# Editing a minibinder against a bacterial cyclophilin-like domain

The target, a bacterial cyclophilin-like domain-containing protein: MKIRLTMGEKVLTATLRDNETARDFVSLLPLTLTLEDYAATEKISDLPRRLSTKGAPAGTAAAAGDITYYAPWGNLALFHRDFRHSTGLVTLGKLDGGVEALREPGPLKVRIELAE

The starting design, a 92-residue minibinder: GEEGEEPGEITPEELEEARKIAKKVEEYLKAGDAEAFEKLFDKRAFRDVLEDRGIDADFLIEDFFEAVQEAESEEAREELAEDFRYAVSKIQ

The site combines an aromatic patch on the target (Y38, Y70 and W73) with loops carrying R50, A71, P72 and R84 through G88. The binder meets it with helices 4 and 5 and the loop containing D56. All structures and outcomes here come from computed predictions of the interface, and no affinity has been measured. Each mutant is compared with the baseline, the best design up to that point.

## 1. E38->K/Y86->V

The mutant E38->K/Y86->V scores far above the starting design. Binder position 38, in helix 2, makes no lasting contact with the target as either residue. In helix 5, Y86 lies against target Y38, Y70 and W73, whereas the smaller valine only grazes them. Binder E82 also loses its salt bridge to target R84.

Thinner contacts do not explain the gain. The tyrosine may fit awkwardly, or the charge reversal may help indirectly, but neither edit can be credited alone. Both enter the baseline.

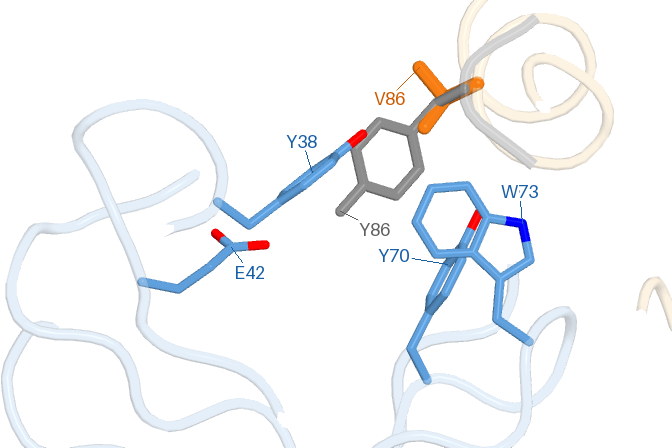
Y86->V beside target Y38, E42, Y70 and W73, with the old side chain gray, the new one orange and target residues blue. Only one of the repeated predictions is pictured each time, with dashes for its possible hydrogen bonds; the text goes by what most predictions agree on, which may be fewer bonds.

## 2. L80->F

With L80->F, the mutant scores about level with the baseline. The leucine in helix 5 rests against target T87, while phenylalanine only brushes it. The larger ring seems to be tolerated without adding useful packing, and L80 stays.

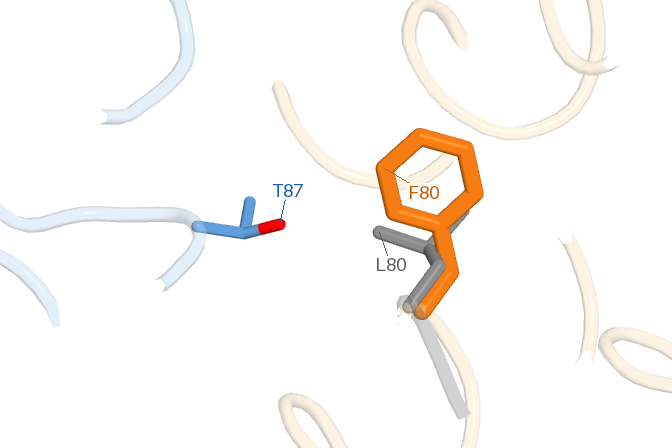
L80->F beside target T87.

## 3. A67->G

A67->G is predicted to destabilize the complex. Neither residue at this helix 4 position keeps in touch with the target. Elsewhere, binder G54 gains a backbone hydrogen bond to target R50, and binder D63 meets target A58. These gains do not account for the decline, which may instead reflect glycine's tendency to loosen a helix. Alanine is retained.

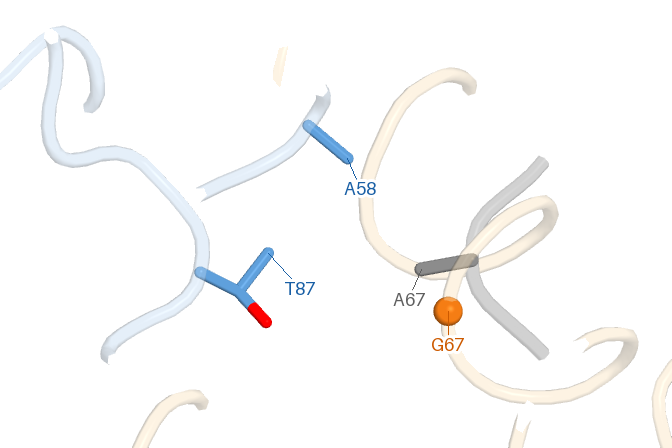
A67->G with target A58 and T87.

## 4. E79->W/D83->N

The pair E79->W/D83->N scores far below the baseline, and the mutant cannot be placed reliably on the target. Both original helix 5 residues form salt bridges with target R84. D83 also lies against target S86 and T87 and hydrogen-bonds to T87, including its backbone. Removing both negative charges probably leaves the arginine poorly matched, although the effects of the two edits cannot be separated. Neither is kept.

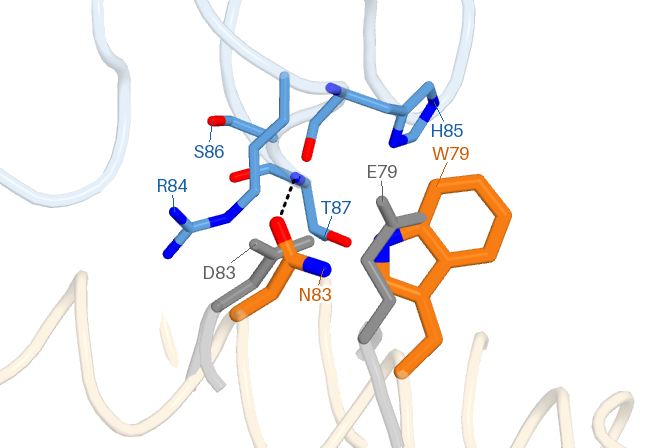
E79->W/D83->N with target R84, H85, S86 and T87.

## 5. V86->Q/A87->K

Together, V86->Q/A87->K are predicted to destabilize the complex severely, leaving the binding arrangement uncertain. In the baseline, V86 skims the target's aromatic patch, while A87 sits against target P72 and makes a backbone hydrogen bond to W73. A long lysine may not fit where alanine comes so close, but the glutamine could also contribute. The baseline is unchanged.

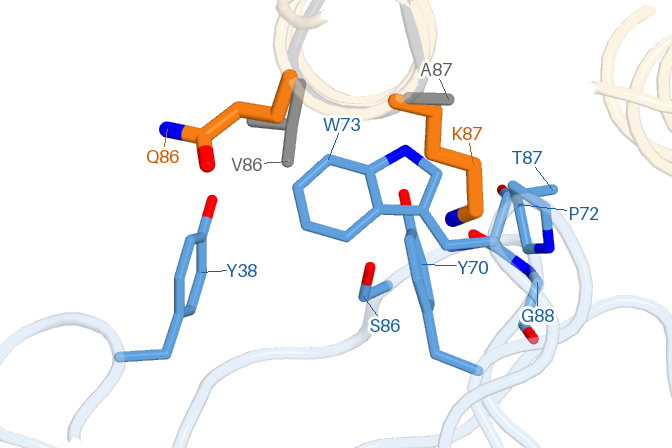
V86->Q/A87->K laid onto the earlier design's pose, with target Y38, Y70, P72, W73 and S86 through G88.

## 6. F59->M

F59->M scores above the baseline. The phenylalanine in helix 4 contacts target T53, A71, P72 and G88, and methionine keeps only T53 and A71. Meanwhile, binder D63 and E66 both come to rest against target A58. Methionine is hydrophobic but slimmer and more flexible than a ring, so it may let this helix settle more comfortably. M59 joins the baseline.

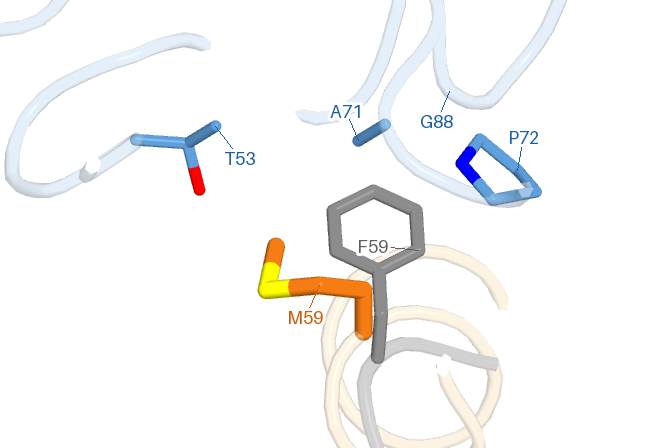
F59->M among target T53, A71, P72 and G88.

## 7. K20->E

The charge reversal K20->E is predicted to leave the stability of the complex essentially unchanged. This helix 1 position is away from the target with either side chain, which probably explains the indifference. Binder D56 loses its packing against target P72 at no evident cost. K20 remains.

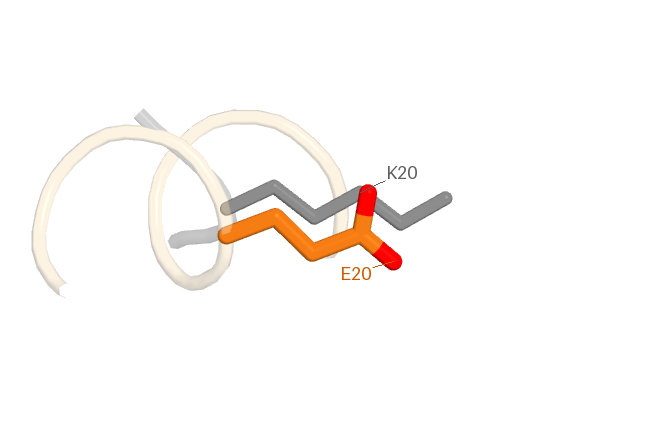
K20->E, with no target residue close enough to be drawn.

## 8. D83->T

The mutant carrying D83->T scores far below the baseline and has no dependable placement. Aspartate pairs with target R84, nestles against S86 and T87, and hydrogen-bonds to T87. Threonine can form hydrogen bonds, but it is uncharged, and its branched shape suits a helix poorly. This single edit suggests that polarity alone is not enough at position 83, and aspartate stays.

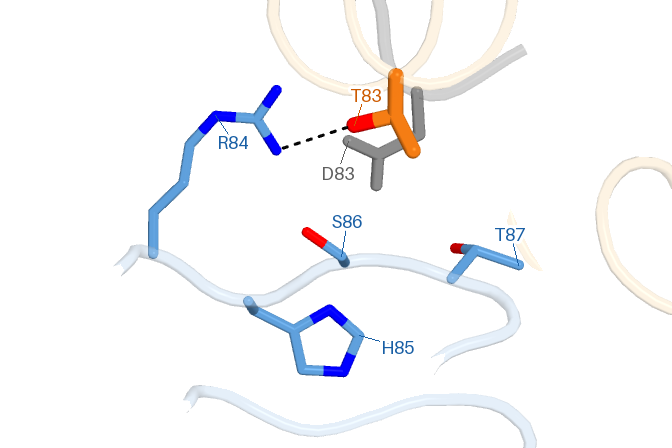
D83->T beside target R84, H85, S86 and T87.

## 9. D83->T/V86->F

D83->T/V86->F is predicted to destabilize the complex greatly, again without a trustworthy model of the interface. Phenylalanine could in principle reach further into the aromatic patch than valine does, but it fails to offset the loss of the aspartate that holds target R84 and T87. Since D83->T alone does comparable damage, this mutant says little about F86. Both edits are dropped.

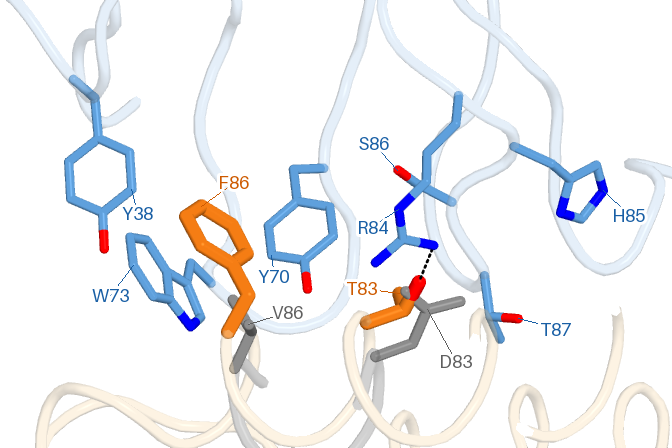
D83->T/V86->F with target Y38, Y70, W73 and R84 through T87.

## 10. E51->V/F64->E

Combining E51->V/F64->E gives a mutant that scores far below the baseline, with its position on the target unresolved. Binder E51, in helix 3, forms a salt bridge with target R50, which valine cannot do. F64, in helix 4, leans on target T87, and glutamate puts a charge in place of that hydrophobic surface. Either change could be responsible, and neither is carried forward.

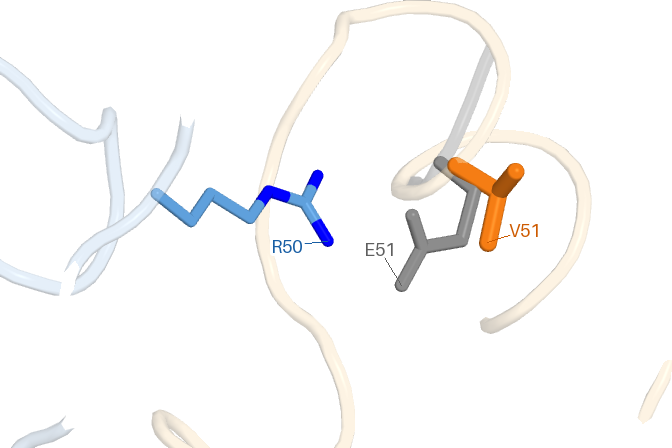
E51->V laid onto the earlier design's pose, beside target R50.

## 11. E82->F

E82->F is predicted to destabilize the complex by a wide margin. Glutamate and phenylalanine alike make only glancing contact with target R84 from helix 5. Elsewhere, binder E51 loses its salt bridge to target R50, and binder D56 its packing against target P72. The local contacts explain little, but a negative charge near R84 may help even without a steady salt bridge. E82 is retained.

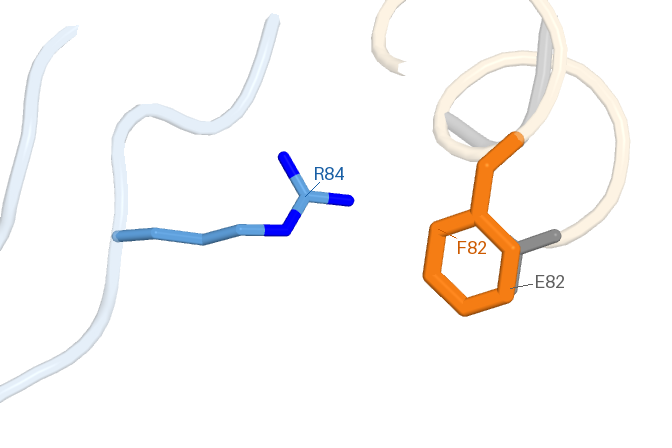
E82->F beside target R84.

## 12. I55->L

The conservative edit I55->L scores below the baseline. Isoleucine in this binder loop lightly touches target R50, P72 and W73, while leucine reaches only R50 and P72. Binder E51 and D56 both lose their salt bridges to R50, and D56 loses its backbone hydrogen bond with P72.

New contacts, from binder G54 to target R50 and from binder E79 to target R84, do not compensate. Isoleucine's branching close to the backbone may help hold the loop in shape, and I55 stays.

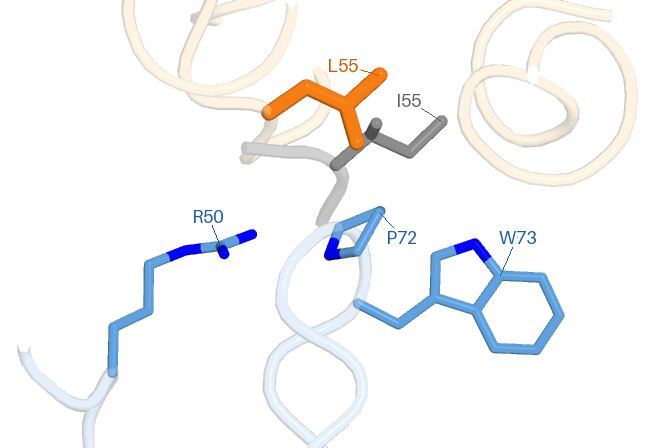
I55->L with target R50, P72 and W73.

## 13. E82->Y

With E82->Y, the mutant scores far below the baseline, and no convincing bound arrangement emerges. The original glutamate just reaches target R84. Tyrosine offers a hydroxyl group that phenylalanine lacks, yet both fare badly here, suggesting that the lost charge or the added ring is the problem. Glutamate is kept.

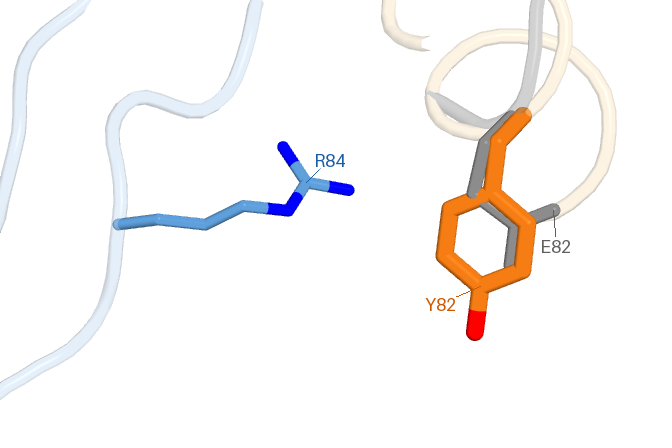
E82->Y laid onto the earlier design's pose, beside target R84.

## 14. D63->E

Lengthening the side chain by D63->E is predicted to destabilize the complex. Aspartate in helix 4 sits against target A58, whereas glutamate makes only faint contacts with T53, P57, A58 and T87. Packing is also lost between binder D56 and target P72, M59 and T53, and E66 and A58. The charge is the same, so the extra length probably disturbs the seating of the helix. D63 remains.

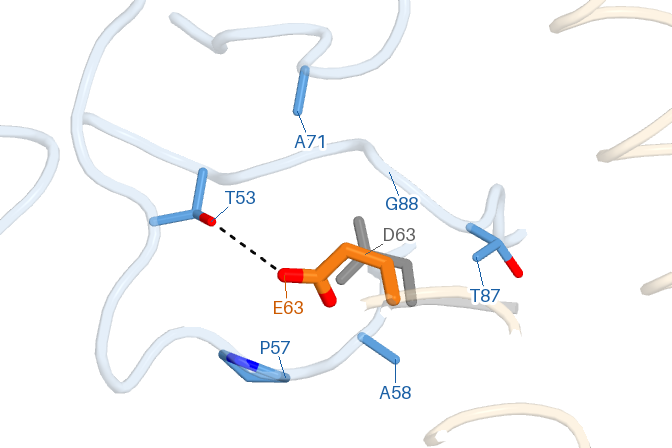
D63->E among target T53, P57, A58, A71, T87 and G88.

## 15. V86->K

V86->K scores above the baseline. Where valine only skims target Y38, Y70 and W73, lysine lies firmly against them. Binder E82 regains its salt bridge to target R84, and E79 now packs against that arginine. Binder M59 loses contact with target A71, and D83 gives up a hydrogen bond to T87 while keeping the bond to its backbone.

The starting tyrosine also contacts these rings, so coverage alone is an unlikely explanation. Lysine's flexible chain and positive tip may suit the electron-rich aromatic faces particularly well. K86 enters the baseline.

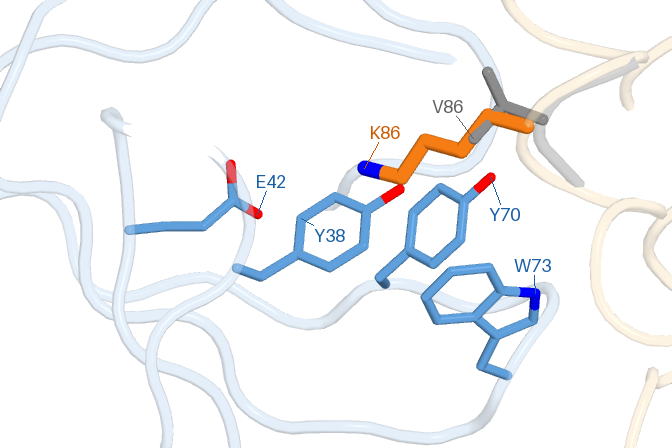
V86->K beside target Y38, E42, Y70 and W73.

## 16. D83->Q

D83->Q is predicted to destabilize the complex sharply, and the mutant's placement becomes unreliable. The edit removes the aspartate that bridges to target R84, contacts S86 and T87, and hydrogen-bonds to the T87 backbone. Glutamine is longer and, like threonine and asparagine, neutral. The pattern points to a need for a compact, negatively charged side chain, and D83 stays.

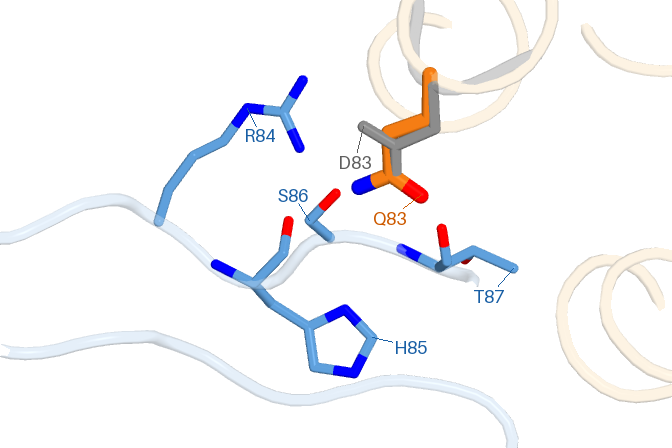
D83->Q laid onto the earlier design's pose, with target R84, H85, S86 and T87.

## 17. K90->F

The K90->F mutant scores far below the baseline. Lysine in helix 5 lies along target W73, but phenylalanine makes no sustained contact with the target. Binder E51 and D56 also lose their salt bridges to target R50, and D56 its packing there, although G54 gains a backbone hydrogen bond to that arginine. Lysine's reach and charge probably suit the tryptophan better than a rigid ring does. K90 is retained.

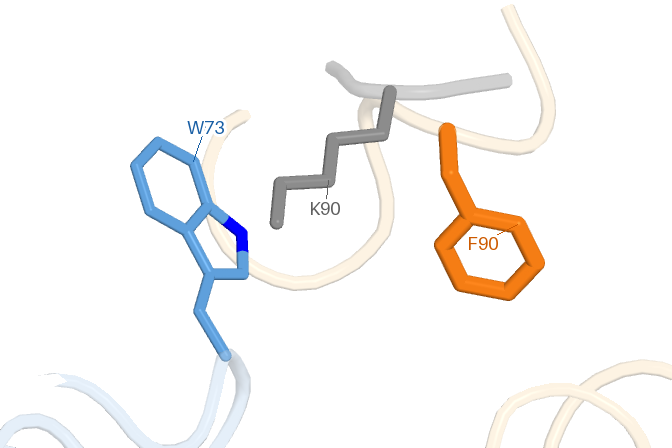
K90->F beside target W73.

## 18. A87->W

A87->W is predicted to destabilize the complex heavily, with no credible placement for the mutant. The alanine in helix 5 fits against target P72 and hydrogen-bonds through the backbone to W73. Tryptophan is probably too large to allow that close approach, consistent with the result for the mutant containing A87->K. Alanine stays.

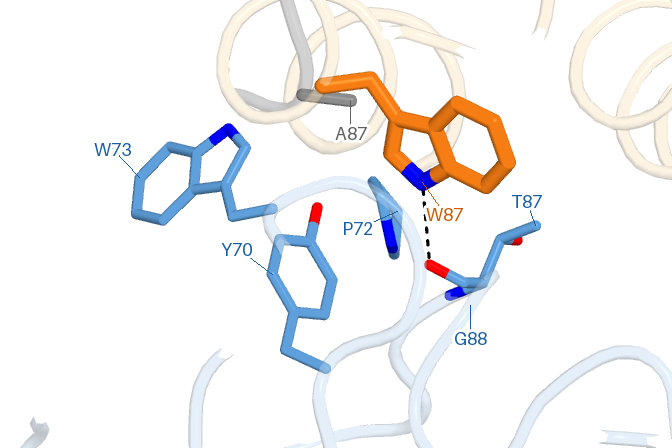
A87->W with target Y70, P72, W73, T87 and G88.

## The resulting design

The best design is mutant 15, which differs from the start by E38->K/F59->M/Y86->K. It scores far above the starting design, and its interface is predicted with confidence.

Its sequence: GEEGEEPGEITPEELEEARKIAKKVEEYLKAGDAEAFKKLFDKRAFRDVLEDRGIDADMLIEDFFEAVQEAESEEAREELAEDFRKAVSKIQ

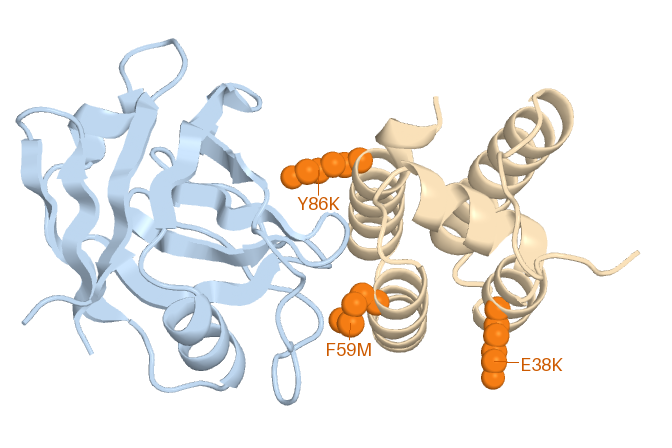
The whole final complex, with the target pale blue, the binder pale orange and the side chains that differ from the start as orange spheres.

## What this target wants from a binder

The predictions favor acidic side chains facing the target's arginines. Binder D83 is the clearest case, pairing with R84 and hydrogen-bonding to the T87 backbone, with E82 and E79 alongside. Binder E51 and D56 engage R50, and I55 appears to support that loop.

At the target's aromatic patch, the predictions favor long, flexible, positive side chains: binder K86 against Y38, Y70 and W73, and K90 against W73. A small residue at binder position 87 appears to allow close approach to P72 and W73. In helix 4, they favor methionine at 59 against target T53 and the short aspartate at 63 against A58. Binder L60 covers target P72, while F64 and L80 cover T87.

The predictions argue against neutral replacements for binder D83, aromatic rings at 82 or 90, bulk at 87, leucine at 55, glutamate at 63 and glycine at 67.